# Binding a DUF2442 domain: acidic groups, exposed backbone and hydrophobic patches

A surface that mixes acidic side chains, exposed backbone and hydrophobic patches poses an awkward chemical problem. Burying the hydrophobic parts is favorable, but the polar groups beside them lose water and need new hydrogen-bond partners. Here that surface belongs to a DUF2442 domain-containing protein from Bdellovibrionales, and the binder is an antibody Fv. All structures and binding effects described are computed predictions, not measurements.

Target sequence: MIEGAELIEVESVVAEENQTLIVQFNNGQKKKVDLSSLLKNPPPVFAALREANEFKKVSVNPVGGIQWACGADLSAEYLLSA

Starting design: VH: QVQLQESGPGLVKPSETLSLTCTVSGGGSSIISSNWGWIRQPPGKGLEWIGSILHFGNTDYNPSLKSRVTISVDTSKNQFSLKMNSMTAADTAVYYCARLALLYGKGSPEPLSASFDYWGQGTLVTVSS VL: QSALTQPPSVSGAPGQRVAISCTGSSANIGAGNLVHWYQQLPRTAPKLLIYGSNKRRSGVPDRFSGSQSGTSASLVITGLQPEDEADYFCQSWDDSLNAQVFGTGTKVTVL

The predicted pose of the binder on its target:
Amino acid sequence: MIEGAELIEVESVVAEENQTLIVQFNNGQKKKVDLSSLLKNPPPVFAALREANEFKKVSVNPVGGIQWACGADLSAEYLLSA
Amino acid sequence: QVQLQESGPGLVKPSETLSLTCTVSGGGSSIISSNWGWIRQPPGKGLEWIGSILHFGNTDYNPSLKSRVTISVDTSKNQFSLKMNSMTAADTAVYYCARLALLYGKGSPEPLSASFDYWGQGTLVTVSS
Amino acid sequence: QSALTQPPSVSGAPGQRVAISCTGSSANIGAGNLVHWYQQLPRTAPKLLIYGSNKRRSGVPDRFSGSQSGTSASLVITGLQPEDEADYFCQSWDDSLNAQVFGTGTKVTVL
């Protein structure tokens, strides 16, 4: 099992309606991630993401996860498990 | 980019409880997003894993220490913490916080393995009467 | 009685090759559990070098390489440099202990 094991990273992310993301991972998986539960009672840095315009400002970050303009970030591991 | 910093007392009396906090900063550092662990190193000795906390709050403790250990997160301060009860002289060590990096097989949502890819500088905790 | 045993020390002159073994059992490396390697410079925290048995972390020189076979793993340093003088630890999961385990550590000395 040594061959093919990799750190998980996000290759692409697109924000959709209803606090949802479409995420493509480097292990070939594509996943629809619903963040509505996180955003009901969010940590302070995530609170701005309740606004749709801020939620849309998401991109892949240099460490293999995603980040928003407001400063919030999530790892590929979190997104894969969510 | 990710920076971890341990804080807490350097001296603990026998039978008392150790409380350490790890503050996480820098890009990719949201505490709820990643998996975190505590490792210790007695002076002149090797490394011992204490336990880990996963991004959904699940904890995994070294069975040799499990009865005395609690790891928790504080999302408002971007911190995670170690509480260890009933300290003895054998618990004297440098304590490190670290981030877990999980490895996955092709197409699998379940991790195969974990490494520790970012470490704090460590804090010496001495247990002395 | 460590789950992962390493030689206490190895040495080499600059430019030479050194190898560090990490000897486990059927409960850890022999179960196919992956091995990770850390460098610890004096009075500093460990730093991840090799993960997933043979993958170099970004920024690690290609003179570092790792492998795993049977119940053992190996870290090889070619072209040994003075800055490689440090302690090196392997790490894996142990199915019997239900724990992450670190190797006993190897001091590399550059002559």
């Amino acid at each position: 099992m040594i061959e093919g094991a990799e750190l998980i990273e996000v290759e692409s992310v697109v924000a959709e309606e209803n606090q949802t993301l479409i995420v493509q991972f480097n292990n070939g998986q594509k996943k629809k991630v619903d963040l509505s539960s996180l955003l009901k009672n969010p940590p302070p840095v995530f609170a701005a993401l309740r606004e749709a315009n801020e939620f849309k400002k998401v991109s892949v970050n240099p460490v293999g996860g995603i980040q928003w303009a407001c400063g919030a970030d999530l790892s590929a591991e979190y997104l894969l498990s969510a | 980019q990710v920076q971890l910093q341990e804080s807490g007392p350097g001296l603990v009396k026998p039978s008392e409880t150790l409380s350490l906090t790890c503050t996480v900063s820098g890009g990719g550092s949201s505490i709820i997003s990643s998996n975190w662990g505590w490792i210790r190193q007695p002076p002149g000795k090797g490394l011992e894993w204490i336990g880990s906390i996963l991004h959904f709050g699940n904890t995994d403790y070294n069975p040799s220490l499990k009865s005395r250990v609690t790891i928790s997160v504080d999302t408002s301060k971007n911190q995670f913490s170690l509480k260890m009860n009933s300290m003895t002289a054998a618990d004297t060590a440098v304590y490190y916080c670290a981030r877990l990096a999980l490895l996955y097989g092709k197409g699998s949502p379940e991790p195969l393995s974990a490494s520790f890819d970012y470490w704090g500088q460590g804090t010496l905790v001495t247990v002395s009467s | 009685q460590s789950a992962l045993t390493q030689p206490p020390s190895v040495s080499g002159a600059p430019g030479q090759r050194v190898a560090i073994s990490c000897t486990g059992s059927s409960a850890n490396i022999g179960a196919g559990n992956l091995v990770h390697w850390y460098q610890q410079l004096p009075r500093t925290a460990p730093k991840l070098l090799i993960y997933g048995s043979n993958k170099r972390r970004s920024g690690v020189p290609d003179r570092f390489s790792g492998s795993q076979s049977g119940t053992s793993a190996s870290l090889v340093i070619t072209g040994l440099q003075p800055e490689d003088e440090a302690d090196y630890f392997c790490q894996s999961w142990d199915d019997s202990l239900n724990a992450q385990v670190f190797g006993t550590g190897t001091k590399v000395t550059v002559l």

Numbering runs sequentially along each chain and follows no antibody convention. Binder residues are marked heavy-chain or light-chain.

At the start, the binder's CDR-H1 loop hydrogen-bonds to target D73 and S75 and covers a hydrophobic patch at L38, P43 and F46. CDR-H2 rests against target Y78, while CDR-H3 reaches target E77 and the stretch from E6 to I8. The light chain meets the target's N-terminal segment. In each round, a script mutates the baseline, meaning the best design so far.

## The heavy-chain loops around target V63, S75 and E77

Round 1 tries heavy-chain G28F in CDR-H1, where the glycine only grazes target N61, V63 and D73. Predicted affinity after the mutation stands above that of the baseline, and G28F is carried forward. The new ring lies against target V63, probably burying hydrophobic surface that glycine cannot cover.

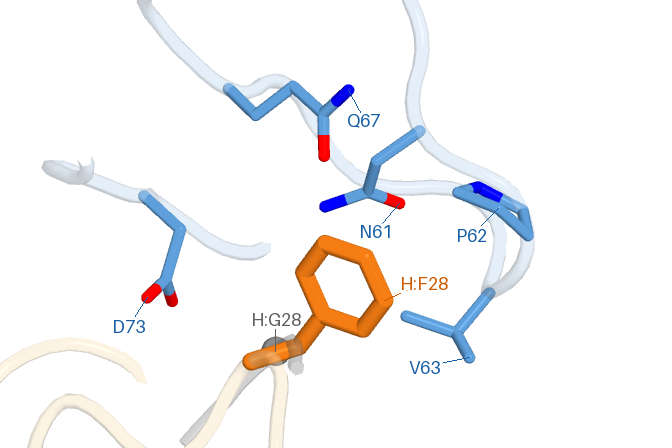
Heavy-chain G28F, with the old residue in gray, the new side chain in orange, and target N61, P62, V63, Q67 and D73 in blue. Each close-up shows one of several predicted models, with close polar atoms joined by dashes; some don't hold up in repeat predictions, and the text doesn't count them.

Round 2 tries heavy-chain H55R+P109M. The histidine contacts target E77, Y78 and S81 and hydrogen-bonds to S81, while the proline brushes target Q29 and L80. Modelled binding deteriorates versus the baseline, so the pair is dropped. Arginine keeps the histidine's contacts, and methionine settles against Q29 and L80. The heavy-chain G107 backbone gains a hydrogen bond to target Q29, while light-chain Y51 loses its bond to target E6. These contacts do not clearly explain the decline, and neither mutation can be blamed alone.

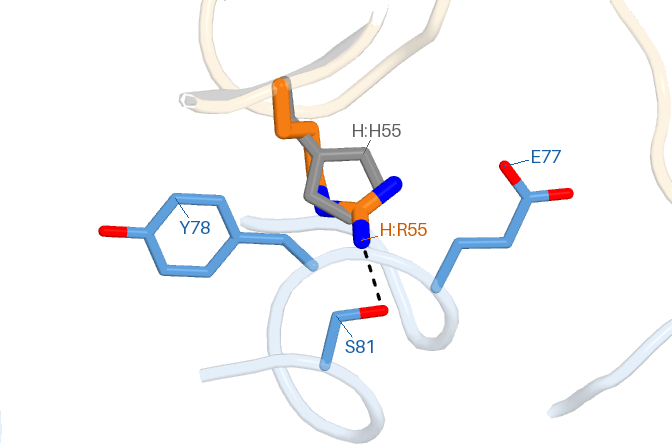
Heavy-chain H55R beside target E77, Y78 and S81.

Round 3 tries heavy-chain L102P in CDR-H3. The leucine rests against target E77 and hydrogen-bonds to it through the backbone. The prediction classes this mutant as affinity-reducing, and it is set aside. Proline still touches E77, but the hydrogen bond is gone. Its lack of a backbone NH to donate is the likely cause.

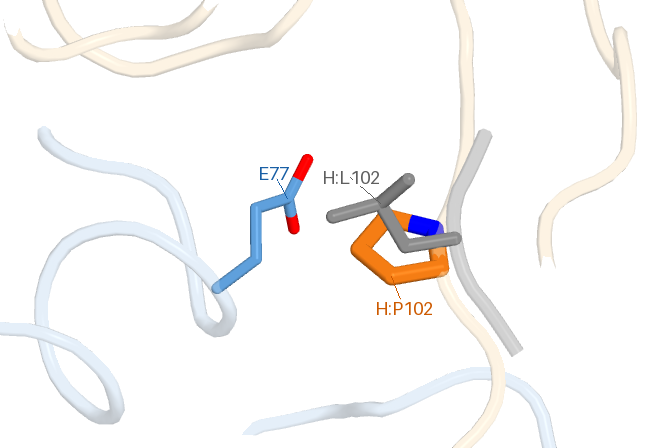
Heavy-chain L102P beside target E77.

Round 4 tries heavy-chain L102F, replacing the same leucine at target E77. Following this mutation, the complex shows essentially unchanged predicted binding, and the baseline stays. Phenylalanine keeps both the contact and the backbone bond. Read alongside the proline result, this suggests that the backbone matters more here than the shape of the side chain.

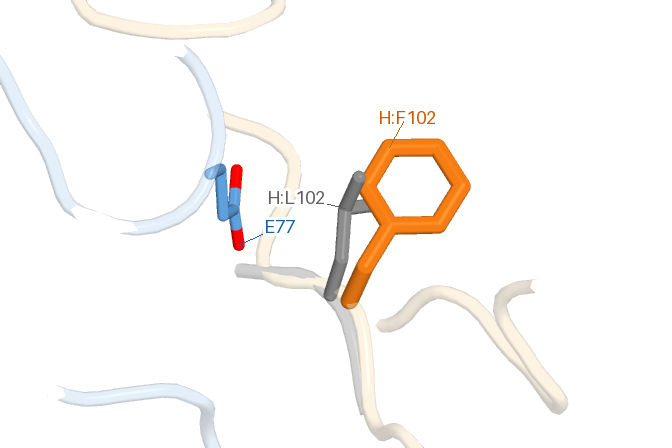
Heavy-chain L102F beside target E77.

Round 5 tries heavy-chain S33R. The serine touches target L74 and hydrogen-bonds to target S75 through both its backbone and its hydroxyl. The mutation is predicted to render the binder far less potent at binding, and it is discarded. The variant cannot be placed reliably on the target, so its contacts are unknown. Plausibly, arginine is too long for a space that suits serine.

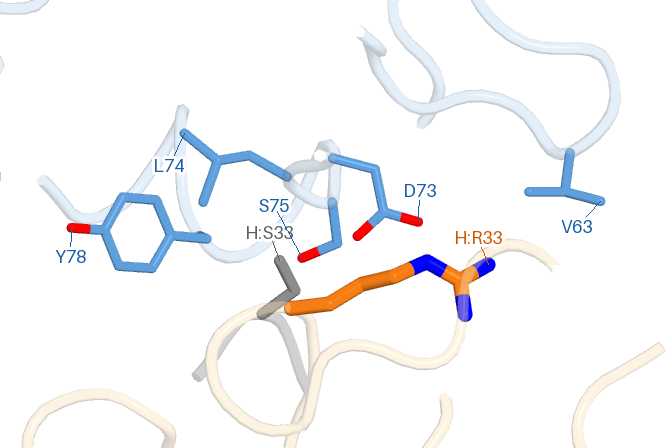
Heavy-chain S33R with target V63, D73, L74, S75 and Y78.

Round 6 tries heavy-chain S33P, replacing the same serine at target L74 and S75. Computed affinity stands far below that of the baseline, so serine stays. Again, no trustworthy bound arrangement emerges. Proline offers neither a hydroxyl nor a backbone NH, so both results suggest a need for a compact residue that can pair with S75.

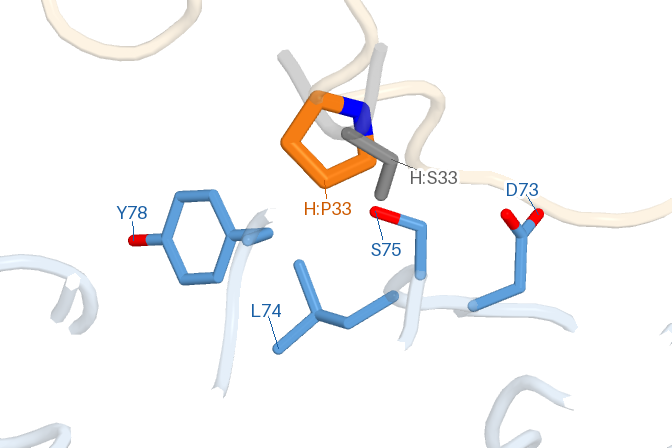
Heavy-chain S33P laid onto the earlier design's pose, with target D73, L74, S75 and Y78.

Round 7 tries heavy-chain A101K, where the alanine makes only glancing contact with target L7 and E77. Predicted binding holds steady versus the baseline, and the mutation is not kept. Lysine lies along L7 and forms a salt bridge with E77, while heavy-chain H55 loses its hydrogen bond to target S81. The new salt bridge may only repay the cost of stripping water from its charges.

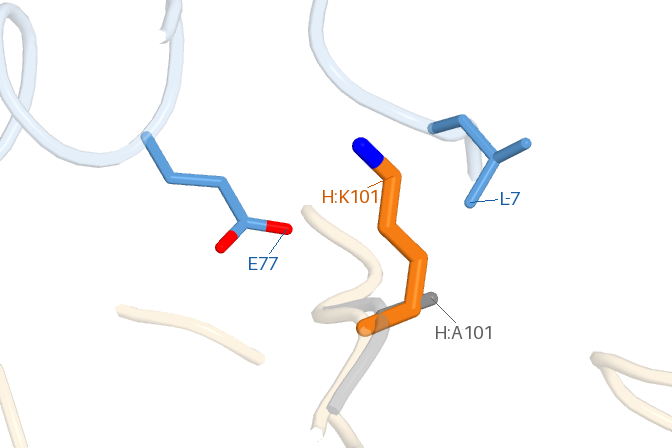
Heavy-chain A101K beside target L7 and E77.

Round 8 tries heavy-chain H55A, removing the ring that contacts target E77 and Y78 and hydrogen-bonds to S81. The mutant is computed to be affinity-neutral, and the baseline stays. Alanine retains only a faint contact with Y78. The histidine therefore seems to contribute little net binding energy, however well connected it looks.

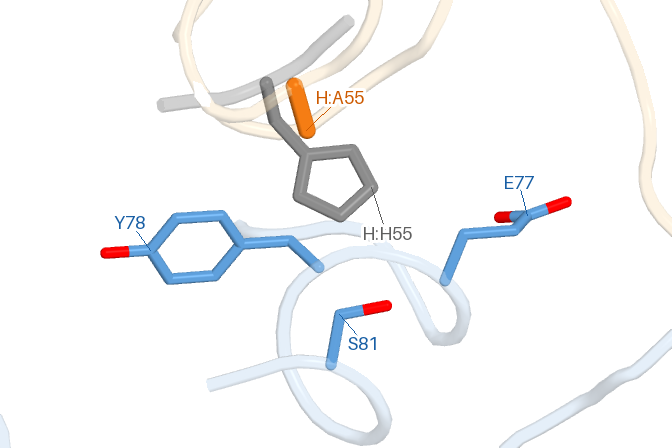
Heavy-chain H55A beside target E77, Y78 and S81.

## The target's hydrophobic patch and its glutamates

Round 9 tries heavy-chain I32Y+L112T. In the current baseline, the isoleucine sits loosely against target L38, P43, F46 and Y78, and the leucine skims target A5. Following these mutations, the complex shows improved predicted binding, and both join the baseline. Tyrosine presses against L38 and P43, while threonine only brushes target I2 and A5. Heavy-chain S29 gains a hydrogen bond to the target G71 backbone, and light-chain K55 loses its bond to the A5 backbone. Better filling of the hydrophobic patch is a plausible reason, but this round cannot divide the credit between the mutations.

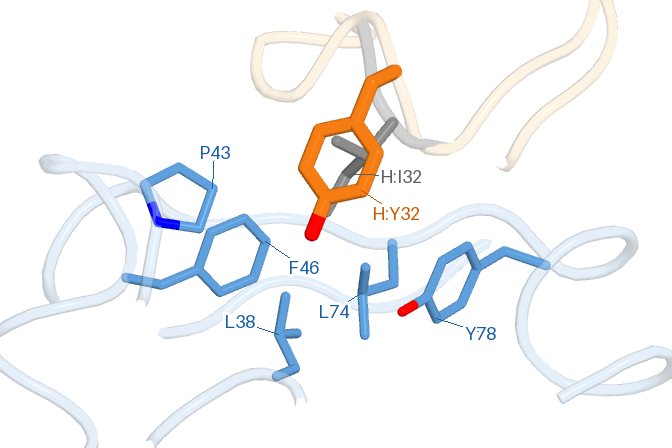
Heavy-chain I32Y among target L38, P43, F46, L74 and Y78.

Round 10 tries light-chain Y51F. This framework tyrosine lies against target E6 and L7 and hydrogen-bonds to E6. The mutation is expected to render the binder less potent at binding, so tyrosine stays. Phenylalanine preserves the ring contacts but loses the hydrogen bond, which points to the hydroxyl as a useful partner for the glutamate.

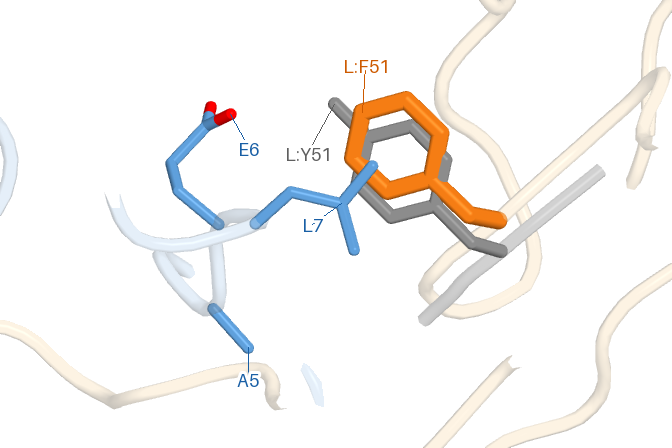
Light-chain Y51F beside target A5, E6 and L7.

Round 11 tries heavy-chain H55D, returning to the histidine at target E77, Y78 and S81. Predicted affinity stands far below that of the baseline, and the mutation is dropped. Aspartate keeps only the hydrogen bond to S81. Elsewhere, heavy-chain S29 loses hydrogen bonds to target G71 and D73, and heavy-chain S30 loses contact with target F46, although light-chain K55 regains its bond to target A5. Since alanine is tolerated here, the missing ring is an unlikely explanation. Repulsion between aspartate and E77 fits better.

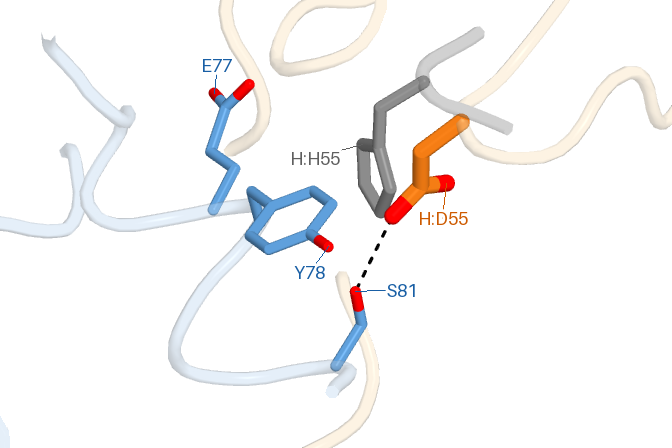
Heavy-chain H55D beside target E77, Y78 and S81.

Round 12 tries heavy-chain H55V+Y104F. The histidine has the same contacts as before, while the tyrosine touches target I8, N27 and L80 and pairs backbone to backbone with target E6. Modelled binding holds steady versus the baseline, and neither mutation is kept. Valine only grazes target Y78 and S81, and heavy-chain F56 gains contact with S81. The new phenylalanine preserves all of the tyrosine's contacts. This hydroxyl appears dispensable, unless the mutations offset each other.

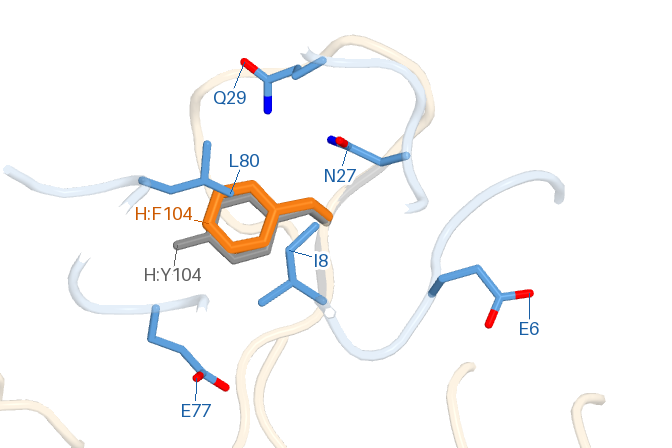
Heavy-chain Y104F with target E6, I8, N27, Q29, E77 and L80.

Round 13 tries heavy-chain Y32F, changing the tyrosine that rests on target L38 and P43. The prediction classes this mutant as affinity-enhancing, and it becomes the baseline. Phenylalanine keeps those contacts and also engages target F46, L74 and Y78. Only the hydroxyl has been removed, so the ring probably seats more fully in the patch when it has no polar group to accommodate.

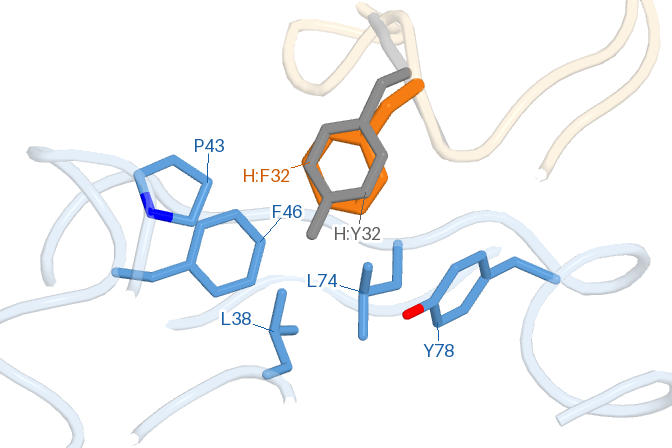
Heavy-chain Y32F among target L38, P43, F46, L74 and Y78.

## The target's N27 loop and D73 strand

Round 14 tries heavy-chain G107R, at a glycine whose backbone hydrogen-bonds to that of target N27. Following the mutation, the complex shows about the same computed binding, and glycine stays. Arginine keeps the bond and adds contact with target G28. That extra contact seems to be worth little, perhaps because the side chain remains largely in water.

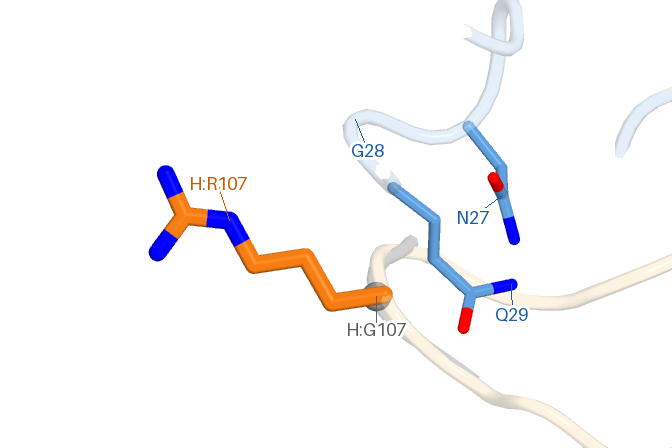
Heavy-chain G107R beside target N27, G28 and Q29.

Round 15 tries heavy-chain F28H. In this baseline, the phenylalanine covers target V63 and makes a backbone hydrogen bond to target D73. The mutation is predicted to render the binder far less potent at binding, and it is discarded. Histidine touches target N61 and V63, but the bond to D73 disappears. Heavy-chain S29 also loses its bonds to D73, and heavy-chain S30 loses contact with target F46.

Contacts gained elsewhere, from heavy-chain N35 to target E77, heavy-chain F56 to target A82 and light-chain Q68 to target M1, evidently do not compensate. A nonpolar ring on V63 may help hold CDR-H1 along the D73 strand in a way that neither glycine nor the more polar histidine can.

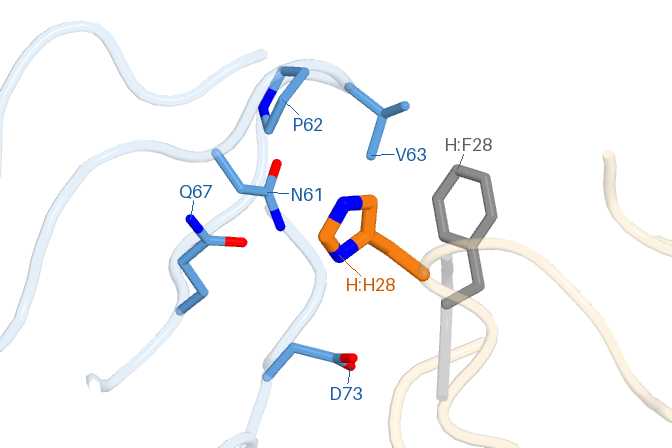
Heavy-chain F28H with target N61, P62, V63, Q67 and D73.

Round 16 tries heavy-chain S108L, where the serine's backbone hydrogen-bonds to target N27 and Q29. Expected affinity stands below that of the baseline, so serine stays. Leucine keeps the bond to N27 but loses the one to Q29. The bulkier side chain may shift the loop enough to disturb its backbone pairing.

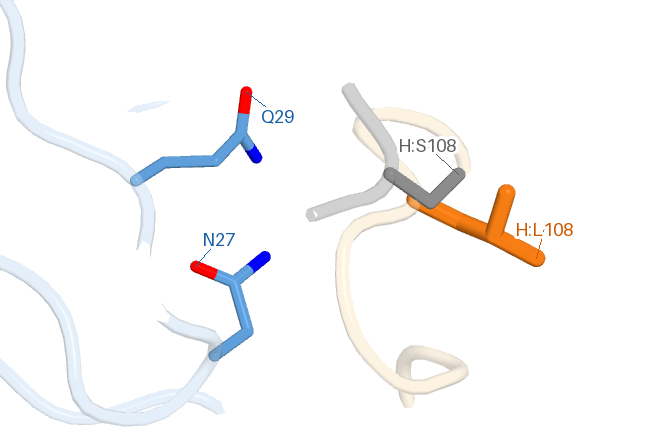
Heavy-chain S108L beside target N27 and Q29.

Round 17 tries heavy-chain S29R+S33T. The first serine hydrogen-bonds to target D73 through its backbone and side chain, while the second touches target L74 and Y78 and bonds to S75. Predicted binding deteriorates versus the baseline, and the pair is dropped. Arginine retains only the backbone bond to D73. Threonine keeps its predecessor's contacts, but heavy-chain F32 pulls away from L74 and Y78. The lost hydroxyl bond, crowding by threonine's methyl group, or both could be responsible.

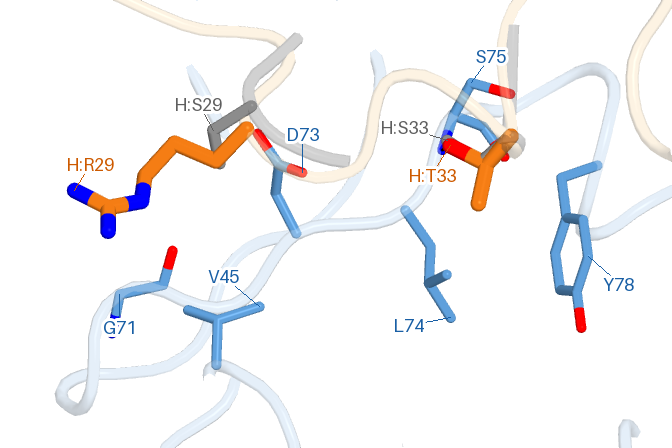
Heavy-chain S29R+S33T with target V45, G71, D73, L74, S75 and Y78.

## The whole interface

The best design is the baseline from round 13, which carries heavy-chain G28F+I32F+L112T relative to the start. It is predicted to bind far better than the starting design, and its interface is modelled with confidence.

Final design: VH: QVQLQESGPGLVKPSETLSLTCTVSGGFSSIFSSNWGWIRQPPGKGLEWIGSILHFGNTDYNPSLKSRVTISVDTSKNQFSLKMNSMTAADTAVYYCARLALLYGKGSPEPTSASFDYWGQGTLVTVSS VL: QSALTQPPSVSGAPGQRVAISCTGSSANIGAGNLVHWYQQLPRTAPKLLIYGSNKRRSGVPDRFSGSQSGTSASLVITGLQPEDEADYFCQSWDDSLNAQVFGTGTKVTVL

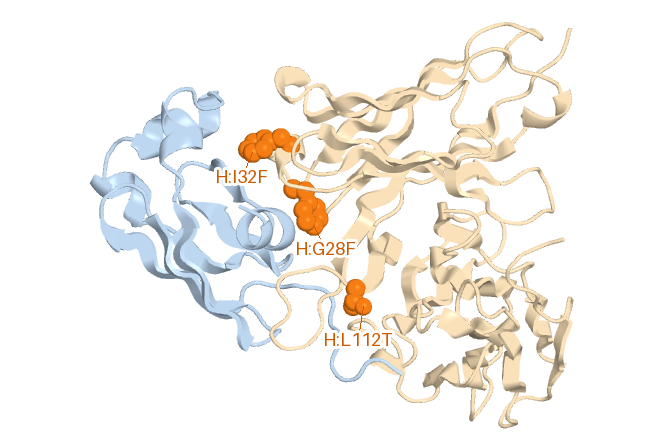
The whole final complex, with the target in pale blue, the binder in pale orange, and side chains that differ from the start as orange spheres.

The predictions favor nonpolar aromatic rings in CDR-H1, with heavy-chain F28 on target V63 and heavy-chain F32 in the patch formed by target L38, P43, F46, L74 and Y78. Around these rings they favor small hydrogen-bonding residues, above all heavy-chain S33 at target S75. Heavy-chain S29 and S30 bond to target D73, but their individual contributions remain untested, as does that of heavy-chain T112.

CDR-H3 appears to rely largely on its backbone, so the predictions favor keeping an NH at heavy-chain 102 for target E77 and a small serine at heavy-chain 108 for target N27 and Q29. They also favor keeping the light-chain Y51 hydroxyl for target E6. Heavy-chain 55 tolerates a small neutral residue, and positive charge at heavy-chain 101 or 107 brings no predicted gain despite the acidic target.

The heavy-chain choices to avoid, on these predictions, are proline at 33 or 102, arginine at 33, histidine at 28, leucine at 108, and aspartate at 55, next to target E77.